Mutating a nanobody against a putative polyhydroxyalkanoic acid system protein

The target is a putative polyhydroxyalkanoic acid system protein from Nannocystis, possibly a single domain of it.

Target sequence: MAQIDIRRANPLGKAAARERTEALARRLEAKFDIRWQWRGDDLAFNAPQGPARGTTGTISVDDAHVRVQVTLPLLLRAFRGRVEDRVNDELNKLLA

Starting nanobody, numbered sequentially along the chain: EVQLVESGGGLVQAGGSLRLSCVASGITEPSPFFAWYRQPPGNERDWVATILLRNTHYADSVKGRFTVSRDNAKNTLYLQMNSLEPEDTATYYCWDVLSFIWGQGTLVTVSS

Modelled complex:
Amino acid sequence: MAQIDIRRANPLGKAAARERTEALARRLEAKFDIRWQWRGDDLAFNAPQGPARGTTGTISVDDAHVRVQVTLPLLLRAFRGRVEDRVNDELNKLLA
Amino acid sequence: EVQLVESGGGLVQAGGSLRLSCVASGITEPSPFFAWYRQPPGNERDWVATILLRNTHYADSVKGRFTVSRDNAKNTLYLQMNSLEPEDTATYYCWDVLSFIWGQGTLVTVSS
């Protein structure tokens, strides 16, 4: 399933966390050429080209938690630990 | 601290070639994952090419004309640019994808 599955407590509340999640998605779009869309409170994303090509995932937001699930293409799985560290850093920034 | 320094930019006539270099310093371990981006004047930054270990991928606009490579002994990433066109004019950046470290950029100007 997802190689990365991280859940954090959400001190911001759903509305604020949702806004910051969208801001994160826009930064990732600029850097990694990701495409994204909201499906309810889940932000679904994928990278059709660029350095993250083949990556898919979901950022789920509710009042209690923010959860990031990432499925990596075969070549990136060898670097799962480094990708997970980066995801944790981005979640730290998002929830600061 | 890790730093990336690009060089090799300059003015070249259409149809010409340039090789850009990106030298990594302050590293404890070589990064396996780099990308080249470019920012045309007045436009946003665009992805050009990626190297992950030995695997390379290119934007459609540069396929067949640009080649990325690396020299691990020198901690240097290269971008060989052939058959240059005026639309290739941009500031070129290298990027360590896993650490989010960018170089300062090197300007390439392609004249007709």

All structures and binding effects described here were predicted by computation, and none was measured.

1. The first mutant carried F100W, in CDR3, where the nanobody's Phe100 lay against the target's helical residues Lys31, Phe32 and Arg86. It ranked better than the starting nanobody and became the working design. Trp100 kept the same partners, and its broader ring probably covered the target's phenylalanine and the aliphatic stems of the two basic residues more fully. The gain came despite lost contacts elsewhere, between nanobody Leu52 and target Leu76 and between nanobody Val97 and target Phe32.

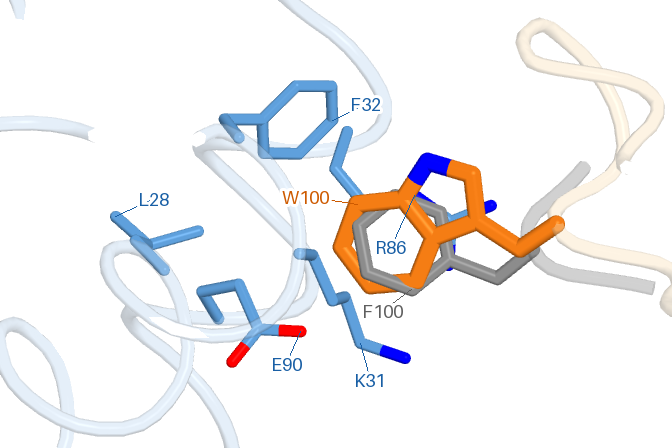
F100W beside target Leu28, Lys31, Phe32, Arg86 and Glu90, with the old side chain in gray, the new one in orange and the target's residues in blue. Throughout, dashed lines are the polar contacts of just the one model drawn; some don't hold up in repeat predictions, and the text doesn't count them.

2. L52F changed a CDR2 leucine that rested on the target's Leu75 and Phe79. The mutation was predicted to be severely damaging and was dropped. The nanobody could no longer be placed on the target with confidence, so there were no new contacts to read. Since both side chains are hydrophobic, the likelier problem was the size and rigidity of the ring.

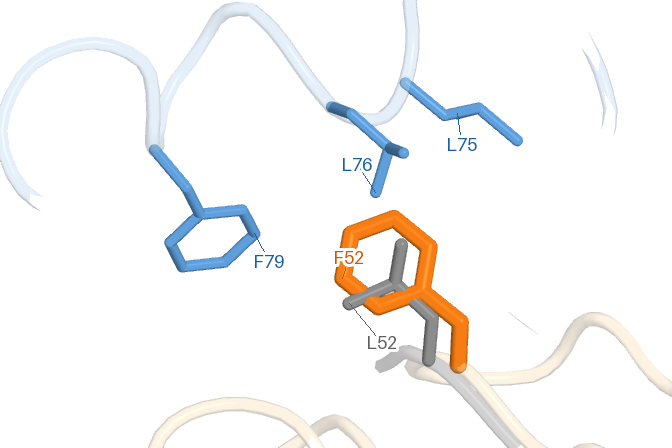
L52F with target Leu75, Leu76 and Phe79.

3. T50Y and L98R came together. Thr50, in CDR2, touched the target's loop residue Pro51, and Leu98, in CDR3, touched its Phe79. This mutant ranked far worse than the working design, gave no reliable model of the complex and was discarded. Tyrosine may have crowded the proline, or arginine may have put charge on a greasy contact near the target's own arginines, but the two effects could not be separated.

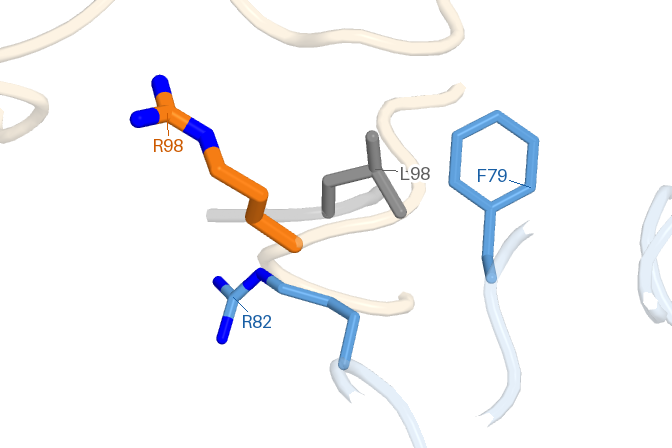
L98R with target Phe79 and Arg82.

4. F33W enlarged a CDR1 aromatic that sat on the target's Pro51 and Leu76. It was predicted to be tolerated, with essentially no change in rank, and was not kept. Trp33 retained both partners, reached target Ala52 and hydrogen-bonded to the backbone of Pro51, something a phenyl ring cannot do. The nanobody's Ala35, Leu52 and Leu53 also picked up contacts with target Pro51, Leu76 and Phe79, respectively. Why all this brought no advantage was unclear.

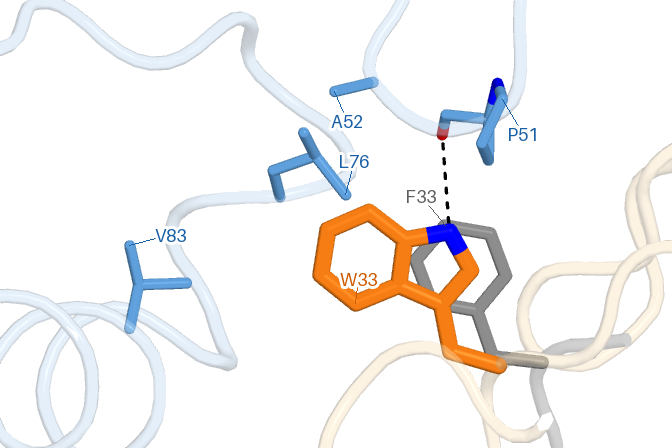
F33W with target Pro51, Ala52, Leu76 and Val83.

5. T50N, on its own, replaced the threonine that lay against target Pro51. The predicted damage was large, with no dependable binding orientation, and Thr50 stayed. Asparagine is only a little bigger, but it exchanges a methyl-bearing branch for a polar amide. Taken with the mutant containing Tyr50, this suggested a close fit against the proline that favored a compact, partly nonpolar side chain.

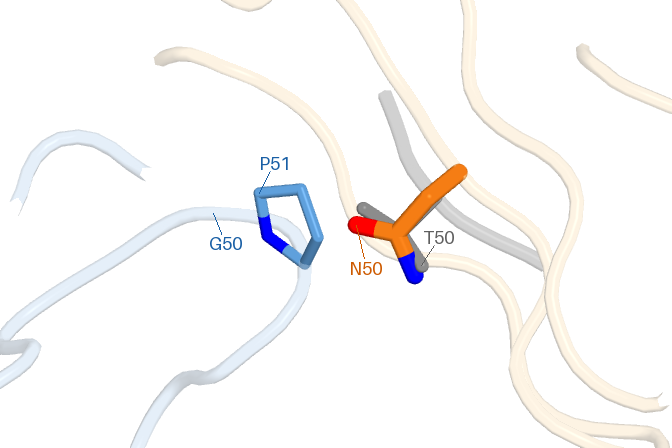
T50N with target Gly50 and Pro51.

6. L98S shortened the CDR3 leucine that packed against target Phe79. The mutant ranked far worse and was set aside, its position on the target too uncertain to interpret. Serine offers an aromatic ring very little nonpolar surface, so the loss of hydrophobic packing was the probable cause. Here a single mutation showed how much the predicted complex depended on Leu98.

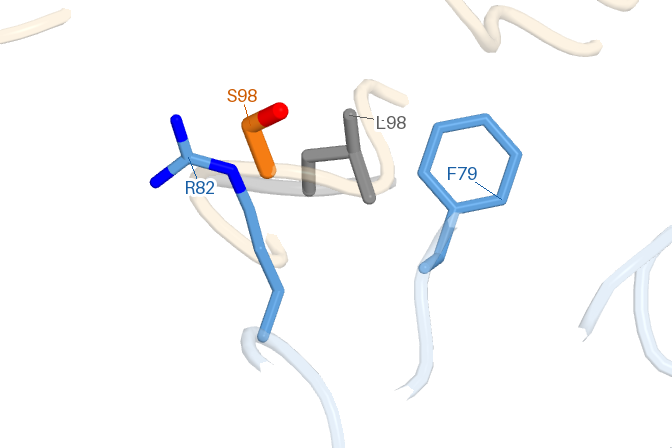
L98S with target Phe79 and Arg82.

7. L52V removed one carbon from the CDR2 side chain lying on target Leu75 and Phe79. This was predicted to be advantageous, and the mutant became the working design. Val52 held both contacts, while the nanobody's Phe33 and Leu53 now also met Phe79. The smaller residue may have let its neighbors close around that ring, which would also explain why phenylalanine had fared so poorly at the same position.

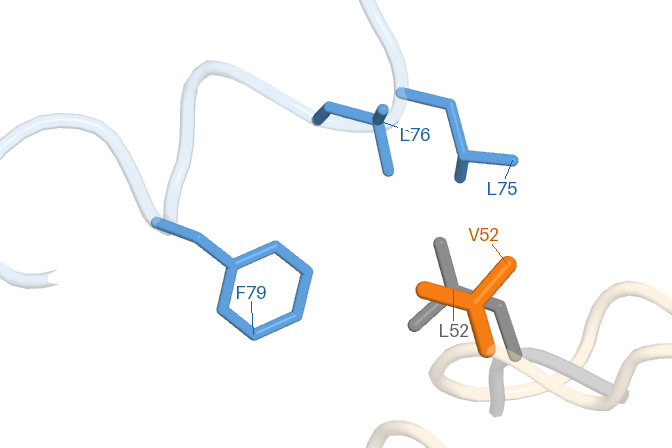
L52V with target Leu75, Leu76 and Phe79.

8. The next mutant combined H57F and S99R. His57, in CDR2, leaned on the target's Arg53, while Ser99, in CDR3, only grazed its Arg86. The pair ranked worse and was not retained. Phe57 kept Arg53 and added target Leu75, and Arg99 made just a glancing contact with target Arg82. Nearby, nanobody Val97 lost target Pro51 and Trp100 lost target Leu28. Those losses pointed to a disturbed CDR3, although either mutation could have been responsible.

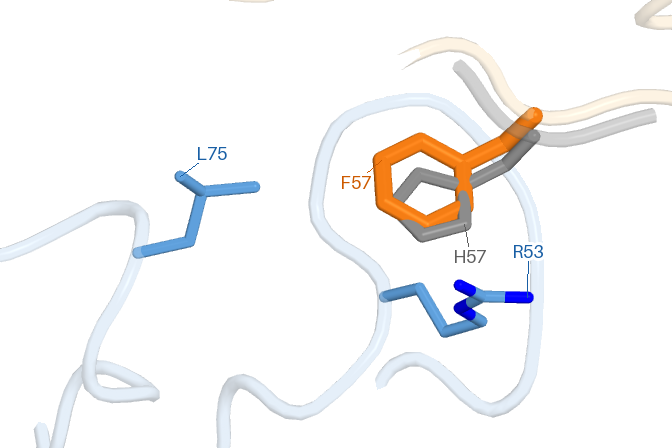
H57F with target Arg53 and Leu75.

9. S99R was then tested alone, replacing the serine at the edge of target Arg86. It was predicted to be damaging, and the working design stood. Arg99 scarcely reached Arg86. Nanobody Val52 gained target Leu76, but Val97 again lost Pro51, and Trp100 came away from both Leu28 and Lys31 of the target. A positive charge beside the target's Arg82 and Arg86 was probably repelled, unsettling CDR3. This mutation was thus enough to lower the rank without H57F.

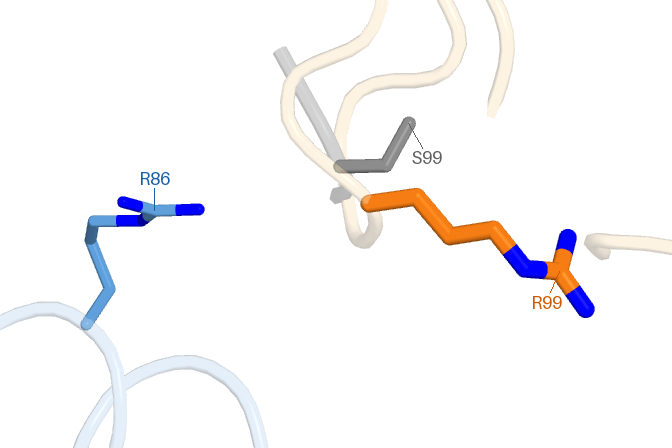
S99R with target Arg86.

10. S99D put the opposite charge in place of the same serine, with its slight contact to target Arg86. The mutant ranked about level with the working design, so Ser99 remained. Asp99 formed a salt bridge with target Arg82, and its backbone hydrogen-bonded to Arg86. An acid evidently suited this basic patch better than arginine did, but the ion pair may have done no more than repay the cost of stripping water from the charges.

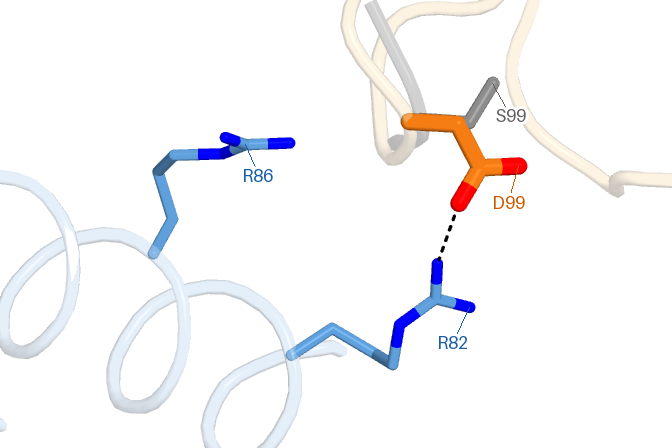
S99D with target Arg82 and Arg86.

11. F33L was paired with H57F. The nanobody's Phe33 was by now packed against target Pro51, Leu76 and Phe79, and His57 against target Arg53. This combination ranked worse and was dropped. Leu33 only brushed Pro51 and Leu76 and no longer reached Phe79, while Phe57 again lay on Arg53 and Leu75. An underfilled site at position 33 was the natural explanation, though H57F, never tested alone, may have contributed.

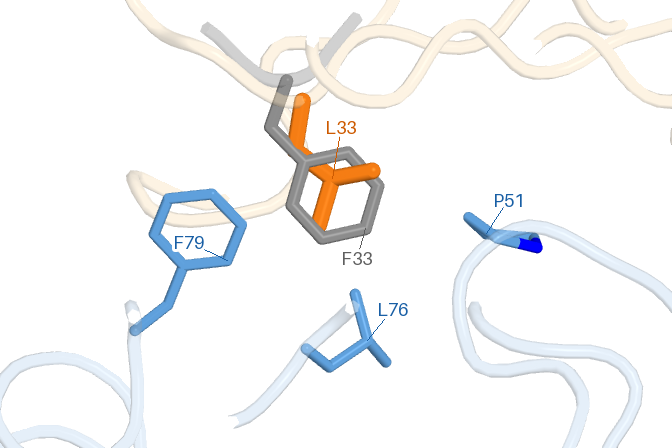
F33L with target Pro51, Leu76 and Phe79.

12. A35H, L53E, L98T and S99P were introduced at once, spanning all three CDRs. Ala35 touched target Pro51, Leu53 touched Phe79, Leu98 lay on Phe79 and Arg82, and Ser99 skimmed Arg86. Together they were predicted to be severely damaging, left no trustworthy pose and were discarded. Two leucines around Phe79 had become polar, histidine added bulk beside Pro51, and proline constrained the CDR3 backbone. Any of these could have mattered, and the change at 98 recalled L98S.

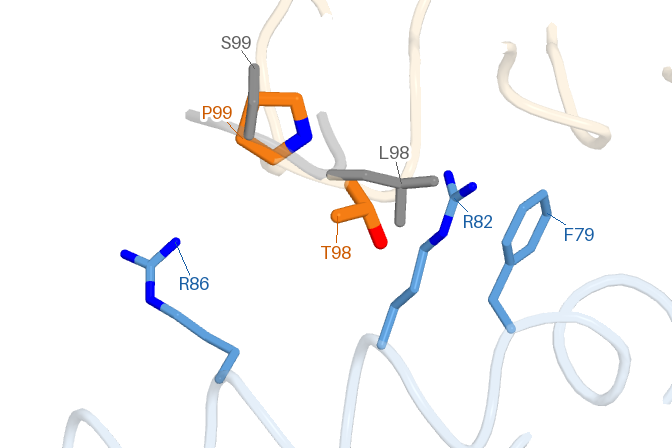
L98T and S99P with target Phe79, Arg82 and Arg86.

13. P30G, P32L and F33W in CDR1 were combined with R54D in CDR2. Pro30 and Arg54 had no persistent partner on the target, Pro32 rested on its Phe79, and Phe33 covered its Pro51, Leu76 and Phe79. The mutant ranked better, and all four mutations entered the working design. Trp33 kept those partners, added target Ala52 and Val83, and hydrogen-bonded to the Pro51 backbone. Gly30 and Leu32 only grazed Phe79, Asp54 made no lasting contact, and nanobody Val97 lost Pro51. F33W alone had been neutral in an earlier background, so it could not simply take the credit. Removing two prolines may have let CDR1 seat the indole better, and Asp54 may have suited the basic target surface from a distance.

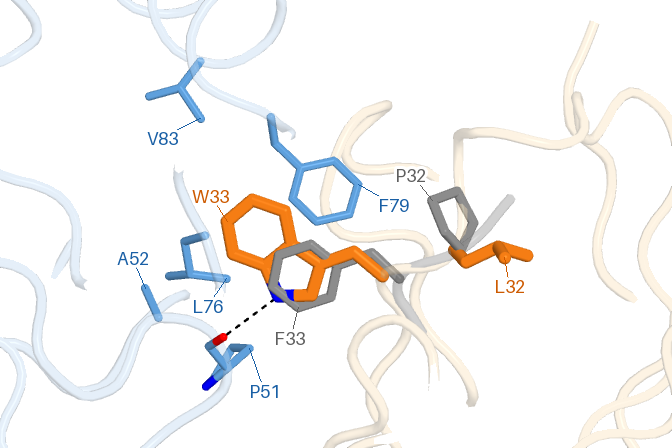
F33W and P32L with target Pro51, Ala52, Leu76, Phe79 and Val83.

14. L53P and N55S altered CDR2, where Leu53 contacted target Phe79 and Asn55 contacted target Leu75. The result ranked far worse, with no convincing placement of the nanobody, and neither mutation was kept. Proline could have bent the loop while removing the leucine's packing, and serine might have been too short to reach Leu75. Their shares of the loss were unknown.

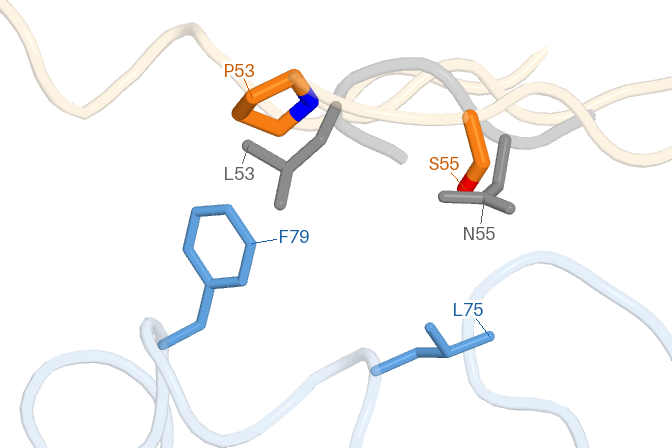
L53P and N55S with target Leu75 and Phe79.

15. L53Y and L98F made aromatics of two nanobody leucines that both touched target Phe79, with Leu98 also lying on Arg82. The pair was predicted to be damaging, and the leucines stayed. Both new rings kept the old partners, and the backbone of Phe98 hydrogen-bonded to target Arg86, but nanobody Trp33 lost target Val83. Extra bulk around Phe79 may have eased the tryptophan out of place, though which ring did so was unresolved.

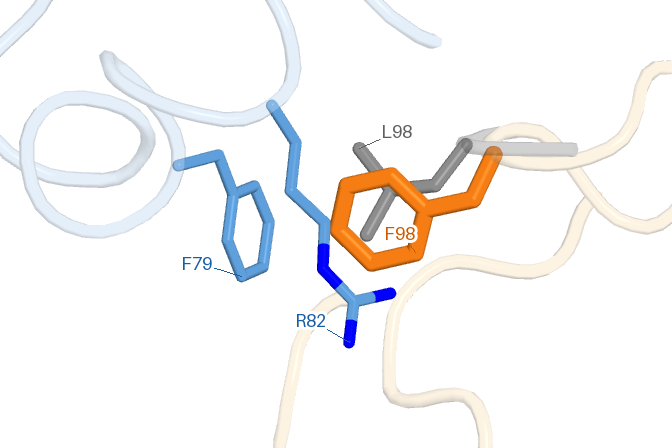
L98F with target Phe79 and Arg82.

16. S31L and L32V changed adjacent CDR1 residues that made only marginal contacts, Ser31 with target Arg82 and Leu32 with target Phe79. This mutant ranked better and became the working design. Val32 packed properly against Phe79, Leu31 had no steady partner, and nanobody Glu29 regained a salt bridge to Arg82 that had been present at the start. A compact, branched residue at 32 may have fitted the ring better, but Leu31 could also have helped by reshaping the loop.

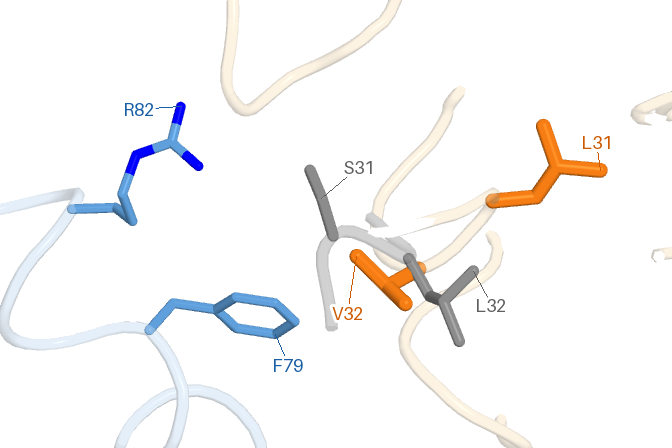
L32V and S31L with target Phe79 and Arg82.

That last mutant was the best design overall. It ranked far better than the starting nanobody and had a confidently predicted interface. Relative to the start, it carried P30G, S31L, P32V, F33W, L52V, R54D and F100W.

Final sequence: EVQLVESGGGLVQAGGSLRLSCVASGITEGLVWFAWYRQPPGNERDWVATIVLDNTHYADSVKGRFTVSRDNAKNTLYLQMNSLEPEDTATYYCWDVLSWIWGQGTLVTVSS

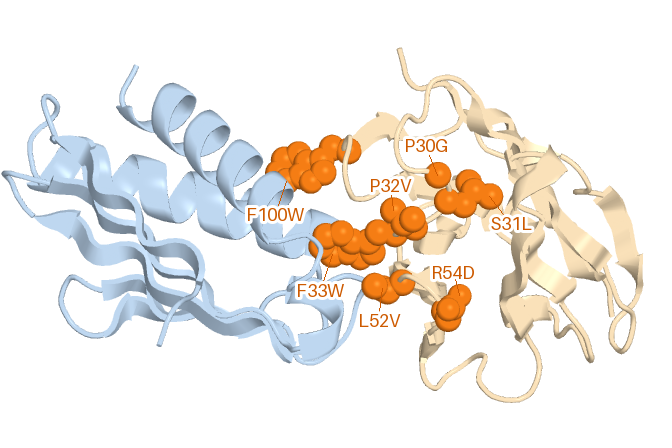
The whole final complex, with the target in pale blue, the nanobody in pale orange and the side chains that differ from the start as orange spheres.

The predictions favored a binder that enclosed the target's Phe79 with modest aliphatic side chains, here Val32, Val52, Leu53 and Leu98. Val52 also covered target Leu75 and Leu76, with Asn55 beside Leu75. Large aromatics suited two other positions. Trp100 spread across target Leu28, Lys31, Phe32, Arg86 and Glu90, and Trp33 spanned Pro51, Ala52, Leu76, Phe79 and Val83, although it came out ahead only alongside other mutations.

Around target Pro51, the favored design kept small residues at 35 and 50, flanked by the aromatics Tyr37, Trp47 and Trp95. Polar contacts completed the modelled interface: Tyr37 bonded to the target's Lys31 backbone, His57 to its Gly50 backbone, the backbone of Ser99 to its Arg86, and Glu29 paired with its Arg82. Near those two arginines, serine or aspartate served about equally at position 99.

The clearest things to avoid, each predicted to be damaging on its own, were phenylalanine at 52, asparagine at 50, serine at 98 and arginine at 99. Combined mutants argued more tentatively against shrinking 33, enlarging 35 or 50, putting phenylalanine at 57, or replacing Leu53 and Leu98 with charged or aromatic residues.